# Side-chain swaps in a minibinder against a Salmonella helicase

The target is the DNA 5'-3' helicase of Salmonella enterica.

Target sequence: MSKRKRPQPPHSVEAEQSVLGGLMLDNDRWDEVTTQISAQDFFISAHRTIYSHMQSLVEQGNPIDLITLSESLEQLERLEQVGGFAYLAELSKNTPSAANIIPYAQYIASYGELRQLLLLGNELSDMAGQPRNNVADVLNFAEQKLFAIAQSHQDGGLTDINACFDSVLAGIAQRYEAERGSLSGTPSGL

Starting binder sequence: QSSSSSSRRKRLVLAVALFILIEAEDPELDDPEFNRIIDLIKSLLKKNGLDEFAEAADIVRAARQ

Computed backbone of the complex, before any changes:
Amino acid sequence: MSKRKRPQPPHSVEAEQSVLGGLMLDNDRWDEVTTQISAQDFFISAHRTIYSHMQSLVEQGNPIDLITLSESLEQLERLEQVGGFAYLAELSKNTPSAANIIPYAQYIASYGELRQLLLLGNELSDMAGQPRNNVADVLNFAEQKLFAIAQSHQDGGLTDINACFDSVLAGIAQRYEAERGSLSGTPSGL
Amino acid sequence: QSSSSSSRRKRLVLAVALFILIEAEDPELDDPEFNRIIDLIKSLLKKNGLDEFAEAADIVRAARQ
């Protein structure tokens, strides 16, 4: 396995905190939020744990308020790993309303999908670099994984991914022009 | 904007291809490894109706050399 340095995966801590805090304030927003994201879309491990436990509570018909959530996490011995009661209280306190919860959930979904695509790119690069893997097998693997990623989120997320694509393309073009410039060619700007 | 599985798939494929290109800047890659990765990108793009972006992969190959 290569030990290459990689860019920090895309995420928004503020969007993640806003969704979790918003759900604690207005439990009825759960149905809308869960159509947009799953636990895997959260970048912060503590947030994935919190969201997963919210899902368990909702499935049991329980509220997802501060007390119930903290007790559920404590029973599983996971409260400390999410920052304790103090962090859960901070999420609830620092979220003034759930009015913007869906736009924030859409950011989380978009970043989660982009992280899955980044992981797939790394896997495909590793597979293609090995001469024992033929292209047809690598392509079949890519198609299978792309199908799974596409099924994770159905609507709204692709718009934000296009903006991320433009940033990545600009970064590639910038590195390409810098390499050309170092060969003492014609200067060019991007 | 209308949701379309085909349009969404093409954007996902393009994102993966761009991420592979970024990883292809690994200084530990030798030329055979690099060329296999570029060939994969071209095949992936062409299979998904993104032939115009497959030409960009050849530009990246030429720039490395």

All structures and binding effects described here are computed, and none is measured.

## 1. Alanine 15 to isoleucine

Ala15, in the binder's first helix, only grazes target Leu117. Predicted binding with isoleucine is worse than that of the baseline, the best design so far, and the swap is dropped. Ile15 reaches target Leu117, Leu158 and Ile161, so added contact alone does not ensure improvement.

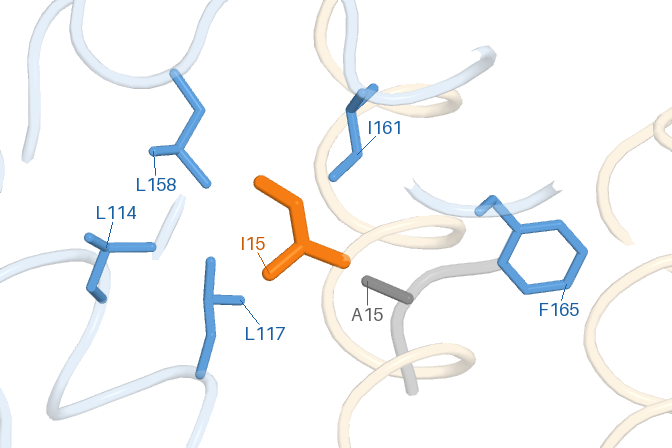
Alanine 15 to isoleucine near target Leu117, Leu158 and Ile161, with the old side chain gray, the new one orange and target residues blue. Throughout, dashed lines are the polar contacts of just the one model drawn; the text counts only contacts that most of the models share.

## 2. Isoleucine 20 to methionine

Binder Ile20, also in the first helix, rests against target Gly121 and Leu124. With methionine, the binder shows a large predicted gain in affinity and becomes the baseline. Met20 keeps both partners, while binder Leu18 gains target Phe165 and binder Arg8 loses its salt bridge to target Asp155. Flexible, unbranched methionine may settle more easily over the shallow surface at the glycine.

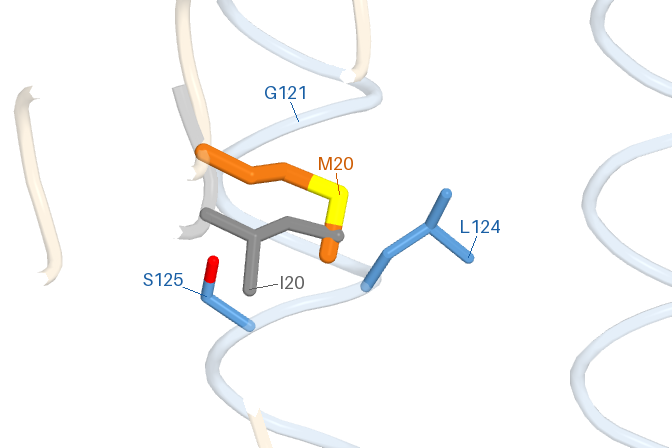
Isoleucine 20 to methionine beside target Gly121, Leu124 and Ser125.

## 3. Leucine 40 to asparagine

Leu40, in the binder's second helix, lies against target Leu124, Ala128, Val138 and Leu139. According to the prediction, the asparagine variant binds far worse than the baseline, so leucine stays. No reliable binding arrangement emerges, probably because these nonpolar side chains offer an amide no hydrogen-bond partners.

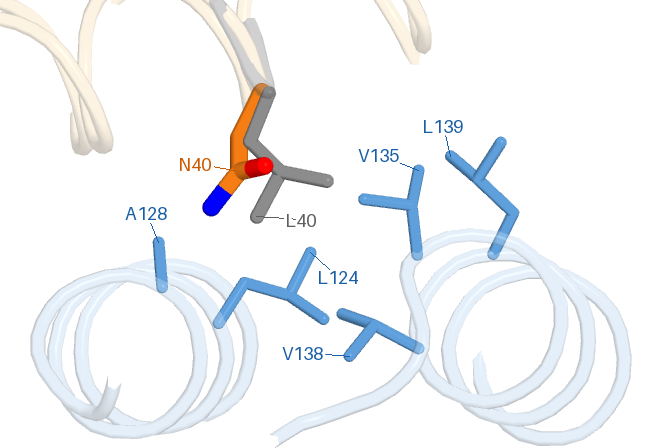
Leucine 40 to asparagine, overlaid on the earlier pose, among target Leu124, Ala128, Val138 and Leu139.

## 4. Leucine 14 to glutamine and leucine 21 to tyrosine

Both binder leucines belong to the first helix and touch target Phe165, with Leu14 also meeting Ile161 and Asn162. Modelled binding after the two swaps is far worse than that of the baseline, and both are discarded. The complex is too uncertain to assign contacts. Glutamine may weaken the hydrophobic contact, or tyrosine may crowd it.

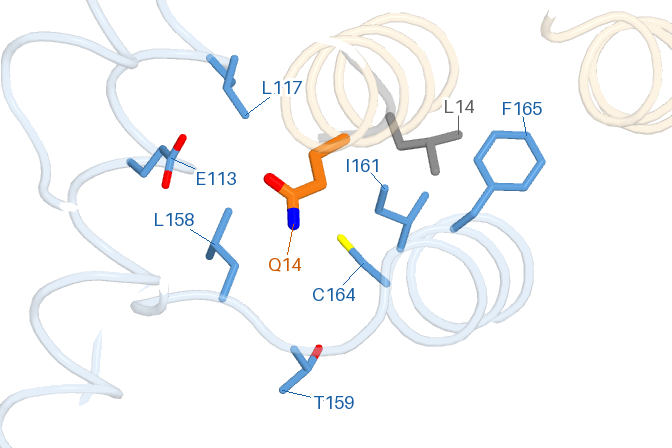
Leucine 14 to glutamine near target Ile161 and Phe165.

## 5. Leucine 40 to glutamate

This swap returns to binder Leu40 and its patch of target Leu124, Ala128, Val138 and Leu139. Compared with the baseline, the variant shows a large computed loss of affinity and is rejected. Its placement is unresolved. Burying a carboxylate here would likely strip away its water without compensation.

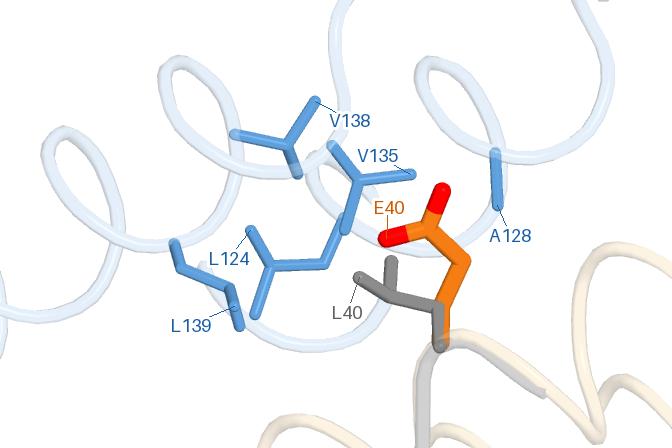
Leucine 40 to glutamate, overlaid on the earlier pose, facing target Leu124, Val138 and Leu139.

## 6. Alanine 17 to tyrosine

Ala17, in the binder's first helix, makes marginal contact with target Phe165. The tyrosine variant is predicted to bind far worse than the baseline and is set aside. The model finds no dependable pose, suggesting that there may be too little room for a ring.

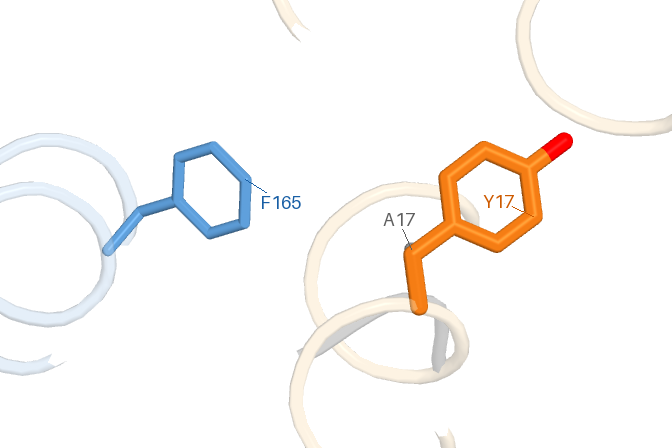
Alanine 17 to tyrosine beside target Phe165.

## 7. Leucine 12 to phenylalanine and glutamate 28 to isoleucine

Binder Leu12, in the first helix, contacts target Glu113, Leu117 and Ala150, while binder Glu28, in a loop, touches target Lys3. Expected binding after these swaps is far worse than that of the baseline, and neither is kept. With no trustworthy complex, the loss cannot be assigned to either the added ring or the removed charge.

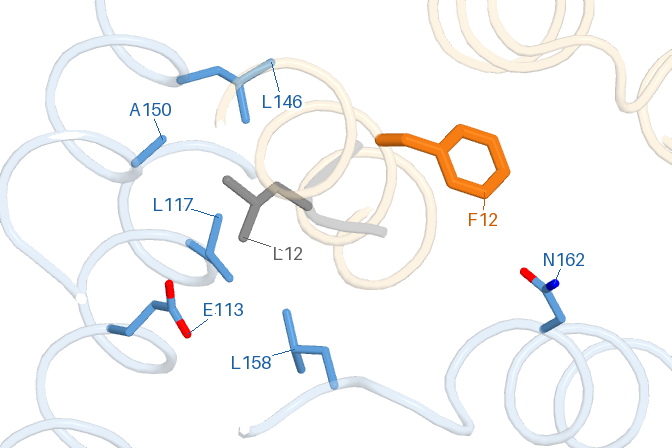
Leucine 12 to phenylalanine, overlaid on the earlier pose, near target Glu113, Leu117 and Ala150.

## 8. Alanine 62 to glycine and arginine 64 to leucine

In the binder's third helix, Ala62 brushes target Arg180, while Arg64 leans on target Tyr176 and hydrogen-bonds to Arg180 through its own backbone. The variant shows a large predicted loss of affinity, leaving the baseline unchanged. Leu64 retains Tyr176 but not the hydrogen bond, and Gly62 makes no lasting contact. Binder Arg11 and Ala63 also lose target Ile161 and Tyr176, respectively. Glycine may fray the helix end, although neither swap is tested alone.

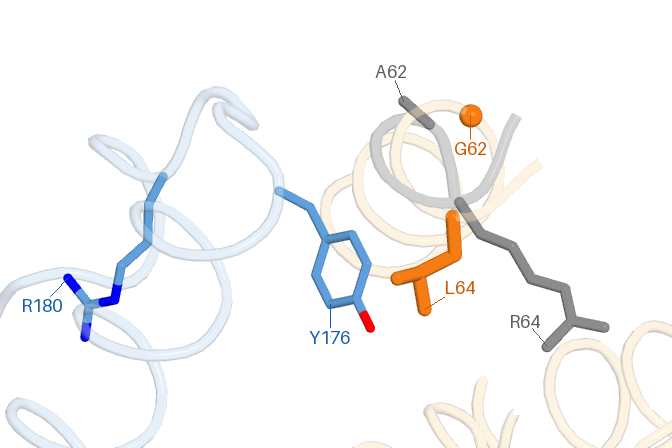
Arginine 64 to leucine and alanine 62 to glycine near target Tyr176 and Arg180.

## 9. Alanine 15 to valine

In the current baseline, binder Ala15 sits against target Ile161. The valine variant is computed to bind far worse, so alanine remains. Val15 adds target Leu117, but binder Arg11, Arg36 and Ser43 lose their respective interactions with target Asp155, Gly129 and Leu139. Like isoleucine, valine branches next to the backbone and may wedge the helix out of position.

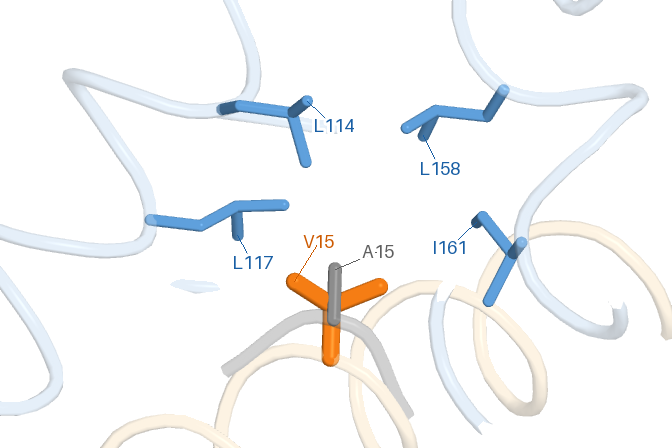
Alanine 15 to valine near target Leu117 and Ile161.

## 10. Glutamate 23 to aspartate and phenylalanine 53 to lysine

Glu23, in the binder's first helix, forms a salt bridge with target Arg6, and Phe53, in the third, lies against target Asn162 and Phe165. Predicted binding with both swaps is far worse than that of the baseline, and the pair is dropped. No convincing complex is obtained. Replacing an aromatic contact with a charge is the more drastic change and a plausible, unproven cause.

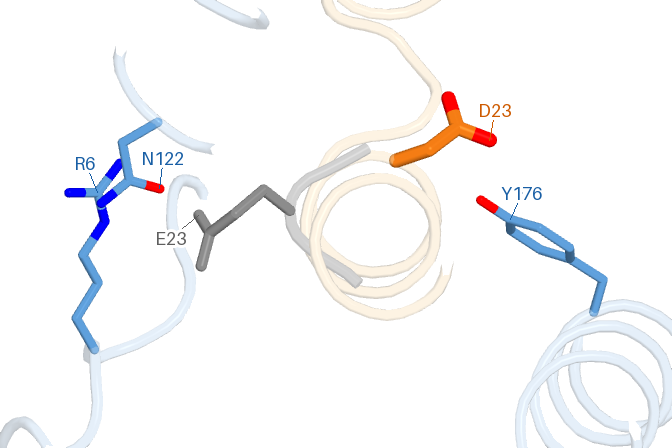
Glutamate 23 to aspartate, overlaid on the earlier pose, near target Arg6.

## 11. Phenylalanine 19 to arginine and isoleucine 37 to leucine

Binder Phe19, in the first helix, covers target Leu117 and Leu118, while binder Ile37, in the second, touches target Ser125. The variant shows a modelled loss of affinity relative to the baseline and is not retained. Arg19 contacts target Leu118 and Gly121 and hydrogen-bonds to Asn122, but it leaves Leu117 and approaches the positively charged Arg6. Leu37 adds target Ala128. Repulsion and lost hydrophobic cover may outweigh the gains, which include a restored salt bridge between binder Arg8 and target Asp155.

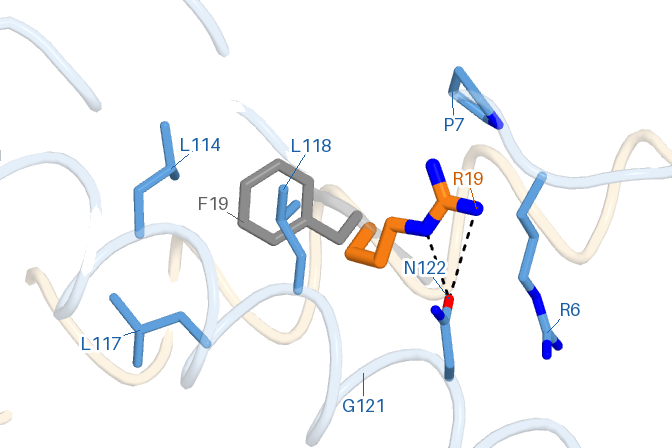
Phenylalanine 19 to arginine near target Arg6, Leu117, Leu118 and Asn122.

## 12. Glutamate 23 to aspartate and leucine 40 to phenylalanine

Binder Glu23 pairs with target Arg6, and binder Leu40 occupies the patch around target Leu124 and Leu139. According to the prediction, the double variant binds better than the baseline, and both swaps are carried forward. Asp23 forms salt bridges with target Arg4 and Arg6, and its backbone hydrogen-bonds to Arg4. Phe40 keeps the leucine's partners and may fill the patch more completely. Either swap could account for the gain, but aspartate is evidently tolerated, which points to Lys53 in variant 10.

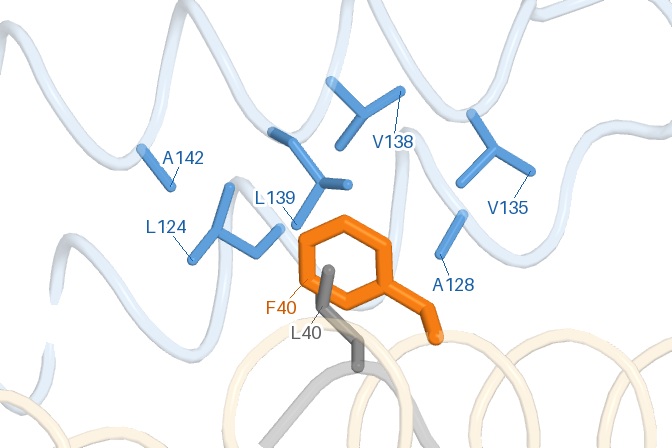
Leucine 40 to phenylalanine among target Leu124, Ala128, Val138 and Leu139.

## 13. Valine 60 to arginine

Val60, in the binder's third helix, rests on target Tyr176. Computed binding with arginine is far worse than that of the baseline, so valine stays. The binder's position is uncertain. A long, charged side chain may fit poorly here or be repelled by nearby target Arg175.

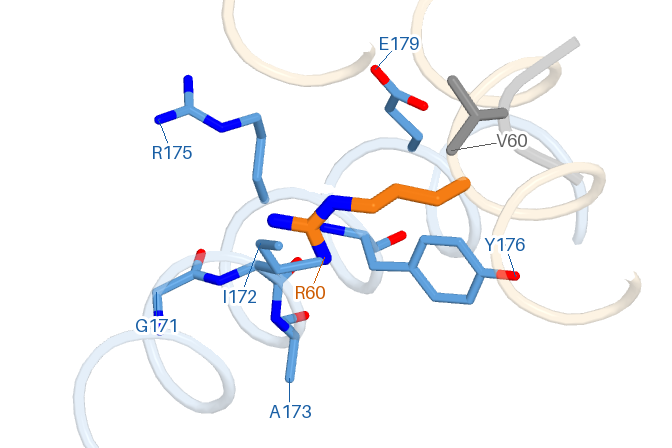
Valine 60 to arginine, overlaid on the earlier pose, near target Ile172, Arg175 and Tyr176.

## 14. Phenylalanine 40 to aspartate

Binder Phe40 covers target Leu124, Ala128, Val138 and Leu139. With aspartate, the binder shows a large expected loss of affinity, and the swap is rejected. As with asparagine and glutamate, no credible pose results, consistent with a site that needs a nonpolar side chain.

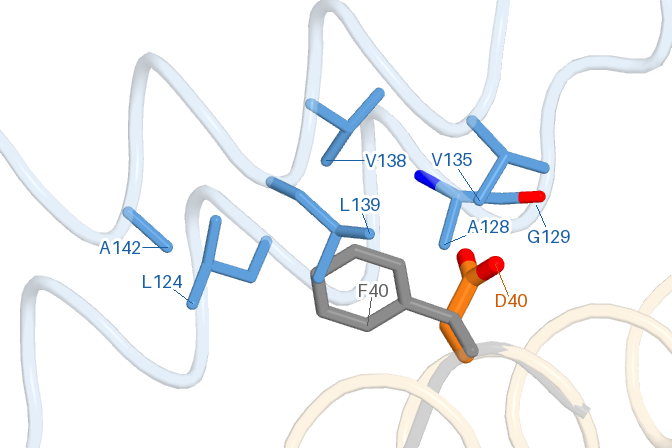
Phenylalanine 40 to aspartate, overlaid on the earlier pose, facing target Leu124, Val138 and Leu139.

## 15. Leucine 12 to tyrosine and alanine 57 to valine

Binder Leu12 touches target Glu113, Leu117 and Ala150, whereas Ala57, in the binder's third helix, has no persistent target contact. The variant is predicted to bind better than the baseline and replaces it. Tyr12 keeps those partners, adds target Leu146, Ile149 and Leu158, and hydrogen-bonds to Glu113, which loses its salt bridge with binder Arg8. Val57 reaches target Phe165. Both swaps may contribute. Since a ring fits at position 12, variant 7 may instead have suffered from the missing hydroxyl or from Ile28.

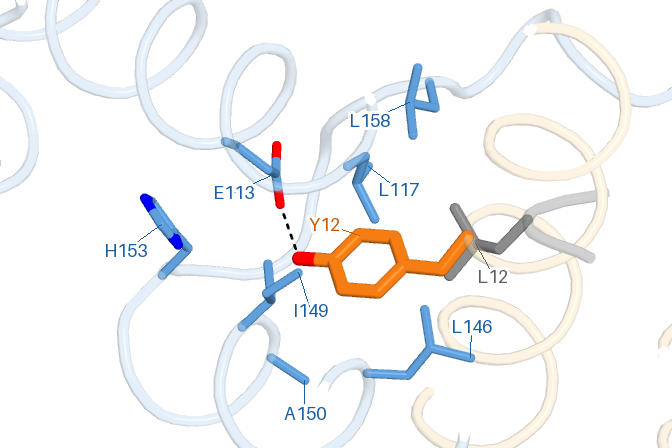
Leucine 12 to tyrosine among target Glu113, Leu117, Leu146, Ile149, Ala150 and Leu158.

## The final design and what the target favors

The best design is variant 15, which carries Tyr12, Met20, Asp23, Phe40 and Val57. Its interface is modelled with confidence, and its predicted binding is far better than that of the starting binder.

Final binder sequence: QSSSSSSRRKRYVLAVALFMLIDAEDPELDDPEFNRIIDFIKSLLKKNGLDEFAEAVDIVRAARQ

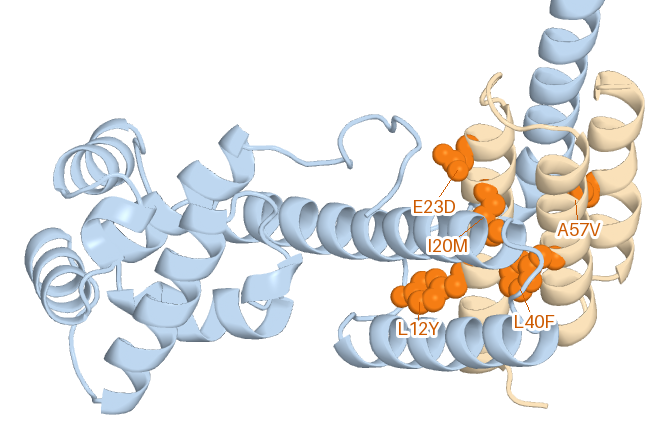
The final complex, with the target pale blue, the binder pale orange and the side chains that differ from the start as orange spheres.

The predictions favor a largely hydrophobic interface spanning all three binder helices. The best-supported requirement is a large nonpolar side chain at binder position 40, facing target Leu124, Ala128, Val138 and Leu139. Methionine at position 20, over target Gly121, gives the only improvement traced to one swap. Binder Phe19 covers target Leu117 and Leu118, while binder Leu14, Leu18, Phe53 and Val57 gather around target Phe165.

Polar groups appear best placed where they have partners, with binder Tyr12 beside target Glu113 and an acid at binder position 23 near target Arg4 and Arg6. These assignments rest on paired swaps and are less certain.

The predictions favor keeping alanine at binder positions 15 and 17 and valine at 60. They argue against polar or acidic residues at 40 and, more tentatively, against positive charge at 19 or 53 and glycine near the end of the third helix.